The target is a 2Fe-2S ferredoxin-type domain-containing protein from Pseudomonadota.

Target sequence: MTRVLFVAPDGSEREAMAEDGHSLMETALRHGIDAISADCGGGCSCATCHVLVDPVWVDRLAPMNETESLMLEFVEDRQDNSRLSCQIELHPLLEGLRVILPSGGG

Starting antibody Fv, numbered sequentially along each chain: VH: EVQLQQSGPELEKPGASVKISCMASGYTFTDYNMNWVKQSNGKSLEWIGNILPYGDYIRYNQKFKDKATLTVDKSSSTAYMQLKSLTSEDSAVYYCARPGDNPEEGGILAYWGQGTSVTVSS VL: DIVMTQSPATLSVTPGDRVSLSCRASQSIYEYLHWYQQKSHESPRLLIKYASESVIPSRFSGSGSGSDFTLSINSVEPEDVGVYYCQNSKTIVLTFGSGTKLEIK

The predicted pose of the binder on its target:
């Protein structure tokens, strides 16, 4: 189990426990994190699972592929640390991973 | 103690390839990114890319993606960087470097190899 | 890429002087700025992390945030001769300043 911290825009944090090999999106949905949508079911065909990854964690994630990069072009507030949570596979080196939920998530 | 031991100096002809090694000891090799840095003219520093041995996750500075290839050998705790199609502009000192011990130090280059000089004859 | 601009390019000083080295980022990098020292024929050495956190207690201190940063040496010694680099880690691509060479007059 890998601990993940979801940070809301107001700075409040929610802790979630992930099974290794599961996606960050699956972990969020299981823990009732409403700011993350799963409209495409994790198939990387929409941008509704967008998160901002804390910069110190970015280079421990699997690199984004071309499909994720193209889908992120549809994200209004894309930043260098933007990822689609459905494309982030959790593993033990991510213990304590912090991600920031984009604005508009409640 | 963390130690990064690089291979010795290289003298090559234009158009050749060279492969530099960085042998790591004193820590769990798979748990930390290995970064590569080019130093030109004894001063300019440029980040080439990094590789996380855990999953072979590789990131390149776009400037170097067609020049450098990063690999690791987990069984020998050794990172490699291959430079291809060498020109005189590839003459530099190349360093391997590892981040700090804590996750929040991931973007810091806390441990450095001794450097490998590559000279490409004109 | 975030461009890191260091000034001056060379700083010639007398032992005992108090000096400041400037580093400016092309956009805000918050506190994701680190300082290194490289002495002749040596690898770079980390001095300051996150703008102001000293790695080893010393005459070196760092300050600044956002886009403007300063490395200060409160009393220069001959052993401080070398090149000083700032480095951005806010972005995936790590970028370095061009360095400030510190010399003794």
């Amino acid at each position: 189990m890998t601990r993940v911290l979801f940070v809301a825009p107001d700075g409040s944090e929610r802790e979630a426990m992930a099974e290794d090999g599961h996606s960050l999106m699956e972990t969020a949905l299981r823990h009732g994190i409403d700011a993350i949508s799963a409209d495409c079911g994790g198939g990387c065909s929409c941008a509704t699972c967008h998160v901002l990854v804390d910069p110190v964690w970015v280079d421990r994630l699997a690199p984004m592929n071309e499909t994720e990069s193209l889908m992120l072009e549809f994200v209004e507030d894309r930043q260098d640390n933007s990822r689609l949570s459905c494309q982030i596979e959790l593993h033990p080196l991510l213990e304590g991973l912090r991600v920031i939920l984009p604005s508009g998530g409640g | 103690e963390v130690q990064l031991q690089q291979s010795g100096p290289e003298l090559e002809k234009p158009g050749a390839s060279v492969k530099i090694s960085c042998m790591a000891s004193g820590y769990t090799f798979t748990d930390y990114n290995m970064n590569w840095v080019k130093q030109s003219n004894g001063k300019s520093l440029e980040w080439i890319g990094n590789i996380l041995p855990y999953g072979d996750y590789i990131r390149y500075n776009q400037k170097f993606k067609d020049k450098a290839t990063l690999t690791v050998d987990k069984s020998s705790s050794t990172a490699y960087m291959q430079l291809k199609s060498l020109t005189s502009e590839d003459s530099a000192v190349y360093y391997c470097a590892r981040p700090g011990d804590n996750p929040e130090e991931g973007g810091i280059l806390a441990y450095w190899g001794q450097g490998t000089s590559v000279t490409v004859s004109s | 890429d975030i461009v890191m601009t260091q000034s001056p390019a060379t700083l010639s000083v007398t032992p005992g002087d108090r000096v400041s080295l400037s580093c400016r980022a092309s956009q805000s990098i918050y506190e994701y700025l680190h300082w290194y020292q490289q002495k002749s024929h040596e690898s770079p050495r980390l001095l300051i992390k996150y703008a102001s956190e000293s790695v080893i207690p010393s005459r070196f201190s760092g300050s600044g945030s956002g886009s403007d940063f300063t490395l200060s040496i409160n009393s220069v010694e001959p052993e401080d001769v070398g090149v000083y680099y700032c480095q951005n880690s806010k972005t995936i691509v790590l970028t370095f300043g061009s360095g400030t060479k510190l010399e003794i007059k």

Every structure and binding effect here comes from computation, not measurement.

## Design 1: VH Y57V, VL K90L

Problem: What happens with VH Y57V in CDR-H2 and VL K90L in CDR-L3?

Solution: Predicted affinity falls sharply, and no reliable pose emerges. In the parent, the best design so far, VH Tyr57 lies against target Arg60, Leu61, Ala62 and Pro63, while VL Lys90 only grazes target Pro55. Valine may be too small for that patch, though the swaps are not separated.

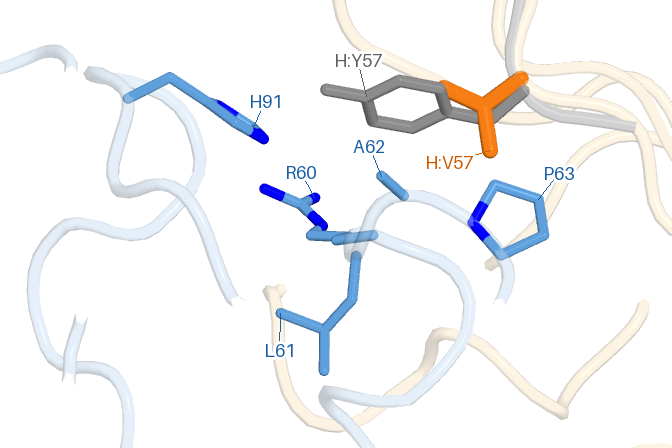
VH Y57V on the parent's pose, with the old side chain gray, the new one orange, and target Arg60 to Pro63 and His91 blue. Here and below, any dashes link polar atoms that lie close in one sampled model; the description keeps to bonds found in a majority of the models.

## Design 2: VH Y54D

Problem: How does VH Y54D, an acid in CDR-H2, fare?

Solution: Predicted affinity falls steeply. VH Tyr54 rests on target His91 and Leu93, and with aspartate the complex cannot be placed confidently. A short, charged group is probably a poor substitute for a ring against leucine.

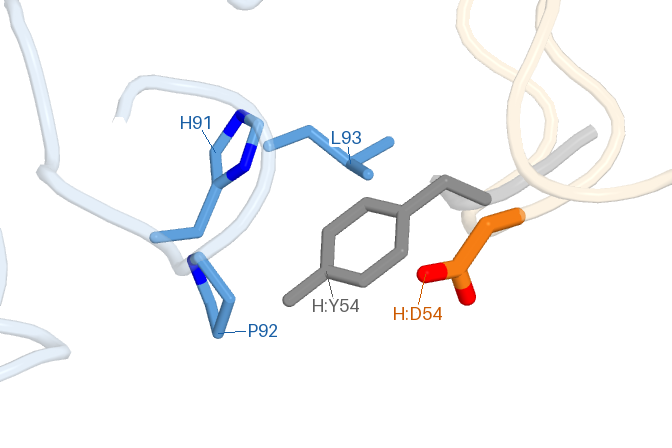
VH Y54D overlaid on the parent's pose, beside target His91, Pro92 and Leu93.

## Design 3: VH Y54I, VL T91S

Problem: What about VH Y54I, with VL T91S in CDR-L3?

Solution: There is a large fall in predicted affinity, and the pose is uncertain. Isoleucine is hydrophobic but may not replace the flat ring on target His91 and Leu93. VL Thr91, which touches target Asp80, also loses a methyl group.

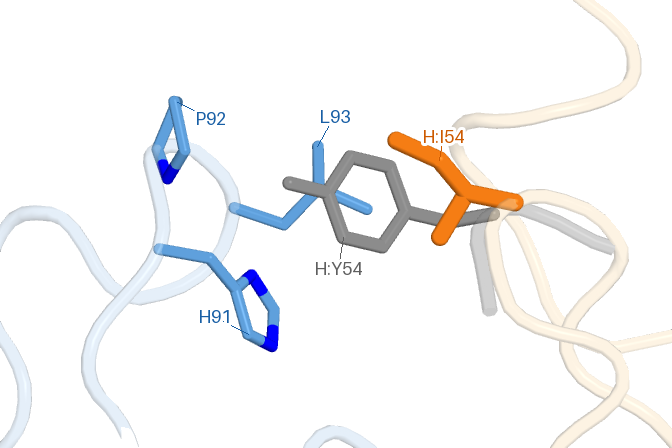
VH Y54I on the parent's pose, near target His91, Pro92 and Leu93.

## Design 4: VH Y57W, VL I92P

Problem: What comes of pairing VH Y57W with VL I92P in CDR-L3?

Solution: Predicted affinity rises, and both swaps carry forward. VH Trp57 still covers target Arg60 to Pro63 and also reaches His91. VL Pro92 stays against target Asp80 but gives up isoleucine's backbone hydrogen bond to it and the contact with target Val58. VH Arg59 also leaves target Pro63. The broader ring plausibly outweighs these losses, though proline could contribute by stiffening its loop.

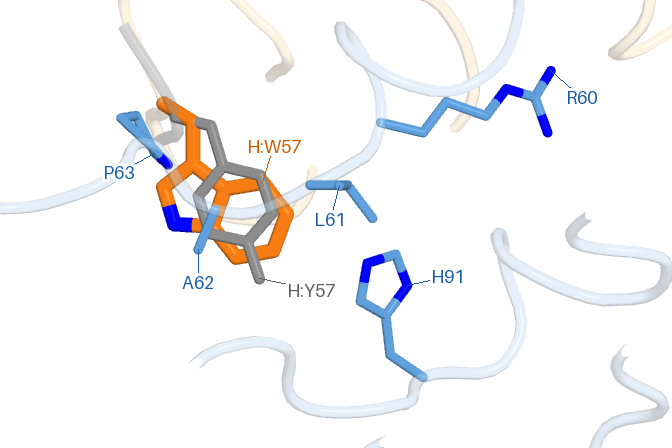
VH Y57W with target Arg60 to Pro63 and His91.

## Design 5: VL Y32R

Problem: What does VL Y32R do in CDR-L1?

Solution: Predicted affinity falls. Tyrosine's packing against target Pro55 and Val56 is traded for a salt bridge to target Asp54. Charged groups must shed water to pair, so the bridge may not repay the lost packing.

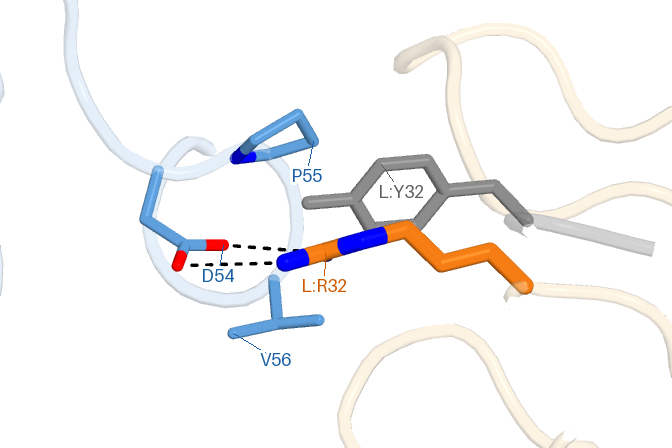
VL Y32R with target Asp54, Pro55 and Val56.

## Design 6: VH N33P

Problem: How does CDR-H1 respond to VH N33P?

Solution: Predicted affinity rises, making this the parent. Asparagine's hydrogen bond to the backbone of target Asp59 gives way to proline packing against the same residue. The rigid ring may hold the loop in a suitable shape.

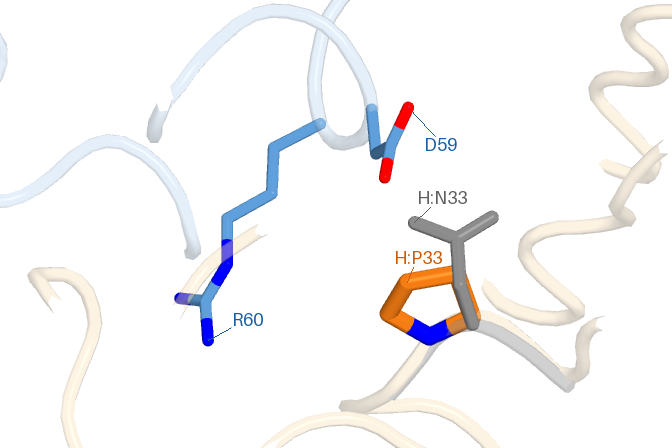
VH N33P beside target Asp59 and Arg60.

## Design 7: VH W57I, VL T91N

Problem: Where do VH W57I and VL T91N lead?

Solution: They bring a fall in predicted affinity. VH Ile57 retains target Ala62 and His91 but loses Arg60, Leu61 and Pro63. VL Asn91 adds a hydrogen bond to target Asp80, and several other contacts rearrange. Reduced coverage is the likeliest cause, consistent with Design 1.

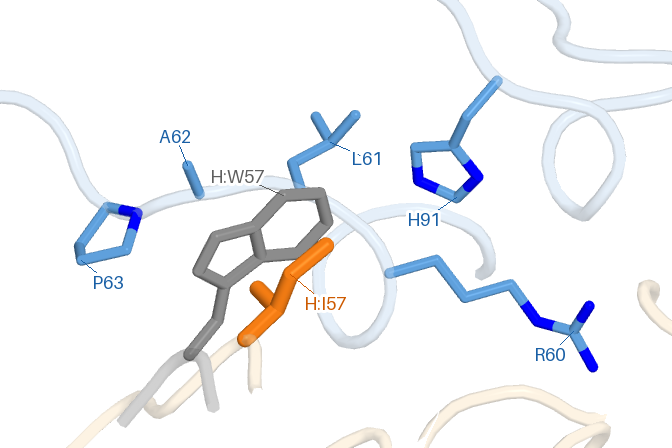
VH W57I with target Arg60 to Pro63 and His91.

## Design 8: VH Y54H, VH P103T

Problem: What if VH Y54H accompanies VH P103T in CDR-H3?

Solution: Predicted affinity falls a long way, leaving no trustworthy pose. The parent sets VH Tyr54 against target His91 and Leu93, and VH Pro103 against target Trp57 and Arg60. Both replacements are more polar, and either could disturb that packing.

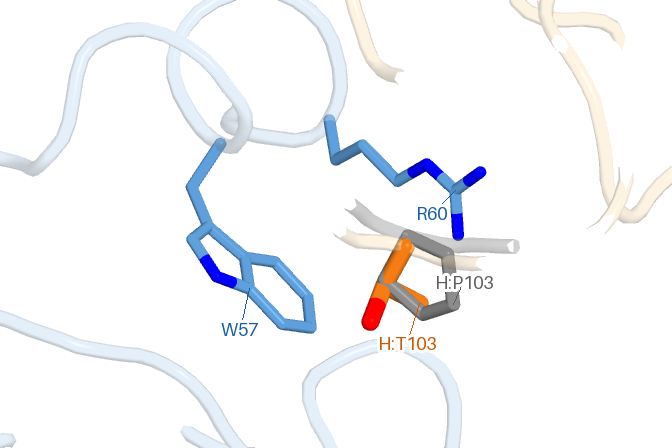
VH P103T near target Trp57 and Arg60.

## Design 9: VH R59V

Problem: What is the effect of VH R59V in CDR-H2?

Solution: Predicted affinity falls sharply, with no dependable pose. VH Arg59 sits near the like charge of target Arg83, but hydrogen-bonds to the backbone of target Val58 and Leu61. Valine removes both the repulsion and the bonds, and is probably too short to compensate through packing.

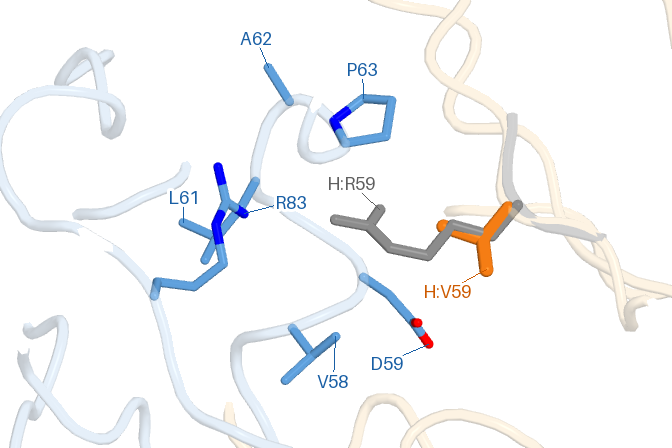
VH R59V on the parent's pose, amid target Val58, Asp59, Leu61 and Arg83.

## Design 10: VH N50I, VH R59Q

Problem: How do two CDR-H2 swaps, VH N50I and VH R59Q, combine?

Solution: The result is a steep fall in predicted affinity and an unresolved pose. Isoleucine cannot reproduce the hydrogen bond from VH Asn50 to target Asp59, and glutamine may not reach the target backbone as arginine does. Either could be responsible.

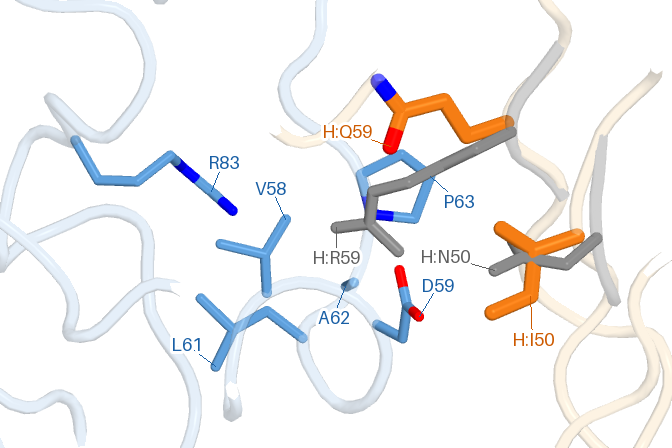
VH R59Q and VH N50I on the parent's pose, near target Val58, Asp59 and Leu61.

## Design 11: VH Y54S, VL K90L

Problem: What follows from VH Y54S plus VL K90L?

Solution: Predicted affinity falls heavily, and no convincing complex forms in the model. VL Lys90 only brushes target Pro55 and Gln79, so suspicion rests on losing the VH Tyr54 ring from target His91 and Leu93. However, VL K90L also appears in Design 1 and cannot be cleared.

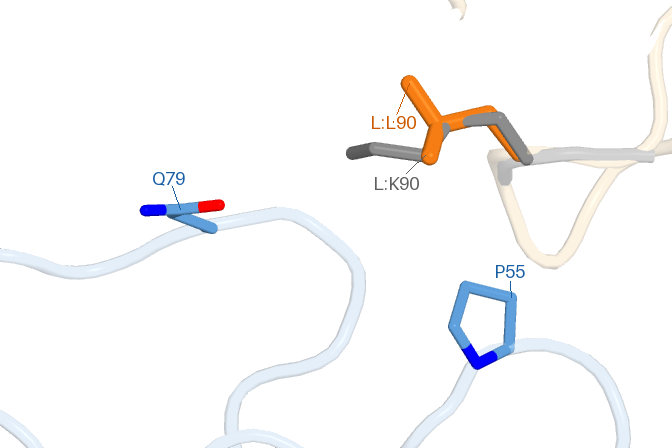
VL K90L on the parent's pose, beside target Pro55 and Gln79.

## Design 12: VH G55K, VL L94K

Problem: What do two lysines, VH G55K in CDR-H2 and VL L94K in CDR-L3, change?

Solution: Predicted affinity rises, and this design becomes the parent. Neither old residue touches the target consistently. Now VH Lys55 forms a salt bridge with target Glu89 and leans on His91, while VL Lys94 pairs with target Asp59. Nearby packing grows, although VH Pro103 loses target Arg60. Unlike Design 5, these bridges replace no steady contact at their own positions, which may explain the pair's benefit.

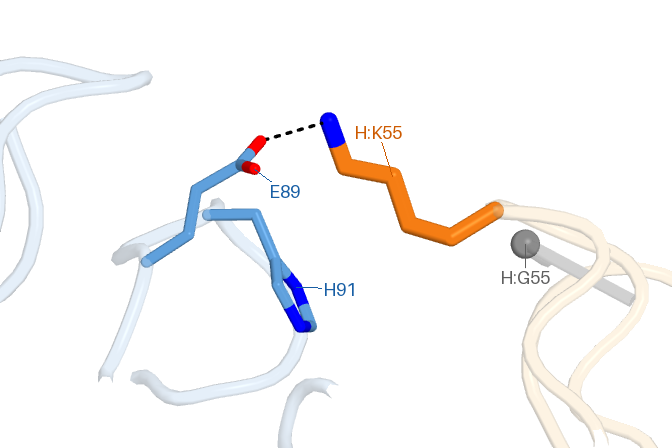
VH G55K with target Glu89 and His91.

## Design 13: VL K90R, VL P92A

Problem: How does CDR-L3 take VL K90R and VL P92A?

Solution: Predicted affinity holds about level, so the parent stays. VL Arg90 turns glancing contacts into hydrogen bonds with target Gln79 and Asn81. VL Ala92 only skims target Val58, whereas proline sits against both Val58 and Asp80. Gain and loss may cancel.

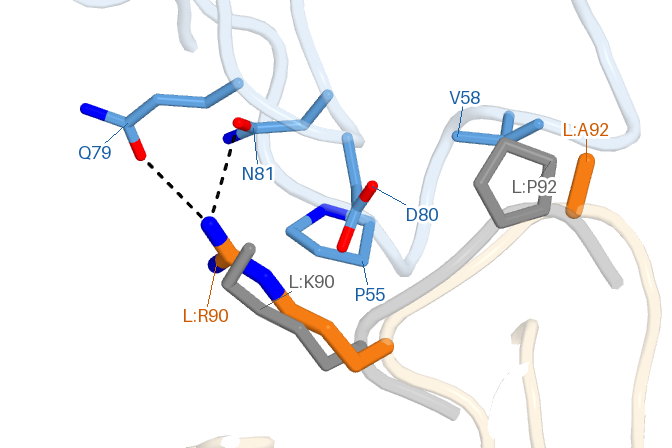
VL K90R and VL P92A with target Val58, Gln79, Asp80 and Asn81.

## Design 14: VH R59L, VL S89I

Problem: What results from VH R59L with VL S89I in CDR-L3?

Solution: Predicted affinity is little changed, and neither swap is kept. VH Leu59 replaces arginine's hydrogen bonds with packing against target Val58, Asp59 and Pro63, and removes the charge near target Arg83. VL Ile89, like serine, hardly meets the target. Leucine's extra reach may explain the contrast with valine, though the parent has also changed since Design 9.

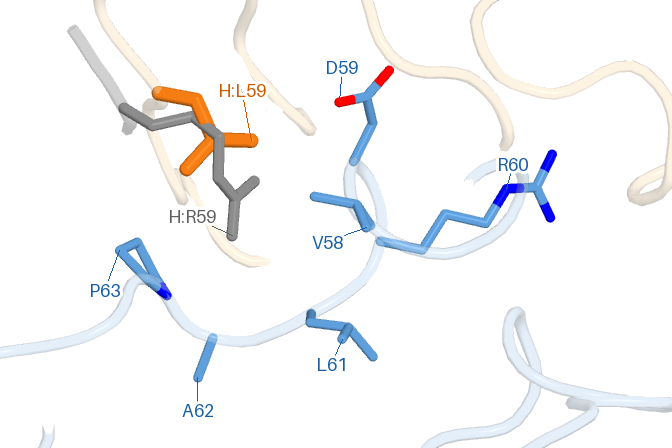
VH R59L along target Val58 to Pro63.

## Design 15: VL T91S

Problem: What does VL T91S do alone?

Solution: Predicted affinity stays about the same, and the parent stands. Serine contacts target Asp80 as threonine does, so the methyl seems dispensable. That points to VH Y54I as the likelier culprit in Design 3.

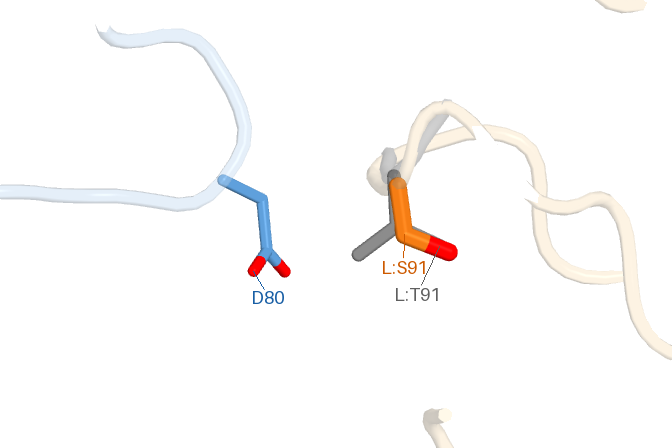
VL T91S beside target Asp80.

## Design 16: VH P103Q

Problem: How does VH P103Q play out?

Solution: Predicted affinity barely moves, and proline is retained. Glutamine keeps the contact with target Trp57 and adds a hydrogen bond to the backbone of target Glu95, while VL Tyr50 loses target Val56. The new bond apparently brings no net gain.

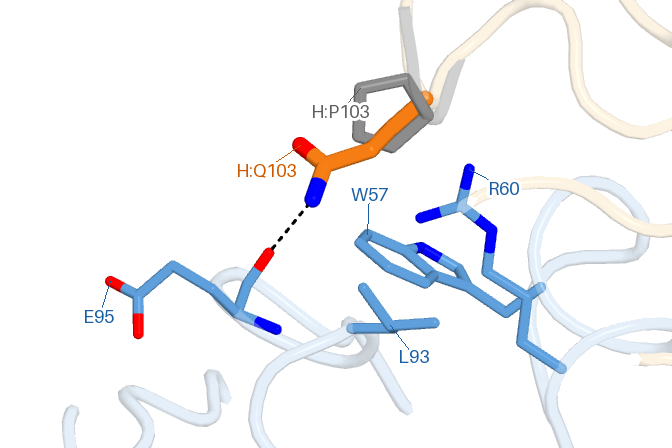
VH P103Q with target Trp57, Arg60, Leu93 and Glu95.

## Design 17: VH Y54Q, VH G106M

Problem: What happens when VH Y54Q joins VH G106M in CDR-H3?

Solution: Predicted affinity falls. Tyrosine spans target His91, Pro92 and Leu93, but glutamine keeps only Leu93. VH Met106 meets target Arg60, whereas glycine skims Val56 and Asp59, and VH Asn50 and Arg59 lose contacts with target Asp59. The missing ring fits the earlier pattern, though methionine may share the blame.

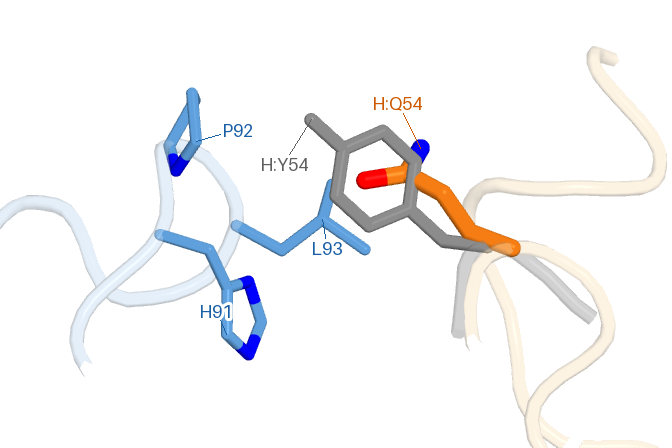
VH Y54Q with target His91, Pro92 and Leu93.

## What the predictions favor

Design 12 is the best overall, with predicted affinity far above the start and a confidently modelled interface. It carries VH N33P, G55K and Y57W, plus VL I92P and L94K.

Its sequence: VH: EVQLQQSGPELEKPGASVKISCMASGYTFTDYPMNWVKQSNGKSLEWIGNILPYKDWIRYNQKFKDKATLTVDKSSSTAYMQLKSLTSEDSAVYYCARPGDNPEEGGILAYWGQGTSVTVSS VL: DIVMTQSPATLSVTPGDRVSLSCRASQSIYEYLHWYQQKSHESPRLLIKYASESVIPSRFSGSGSGSDFTLSINSVEPEDVGVYYCQNSKTPVKTFGSGTKLEIK

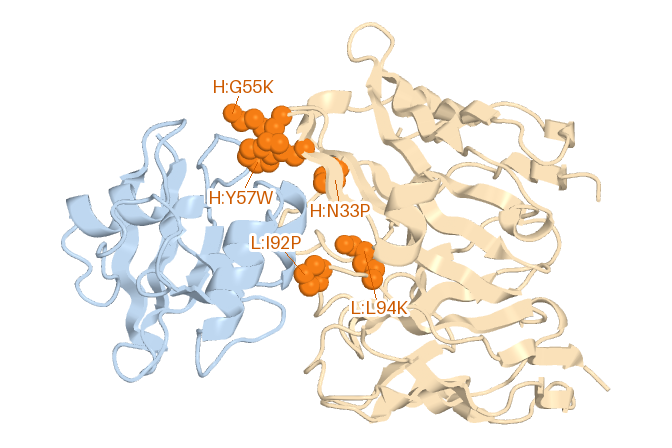
The whole final complex, with the target pale blue, the binder pale orange and side chains changed from the start as orange spheres.

The predictions favor an interface centered on CDR-H2, with two broad aromatics: VH Trp57 across target Arg60 to Pro63, and VH Tyr54 across target His91 to Leu93. VH position 59 appears to need reach, either arginine bonding to the target backbone or, in the one pairing tried, leucine packing there.

Around this core, they favor VH Pro33 and hydrogen-bonding VH Asn50 at target Asp59, and VL Tyr32 on target Pro55. Lysines at the otherwise idle VH 55 and VL 94, introduced together, suit target Glu89 and Asp59. There is some freedom at VL 91, which accepts serine, and VH 103, which accepts glutamine.

They argue against shrinking either CDR-H2 aromatic, placing valine at VH 59, or sacrificing the packing of VL Tyr32 for a salt bridge.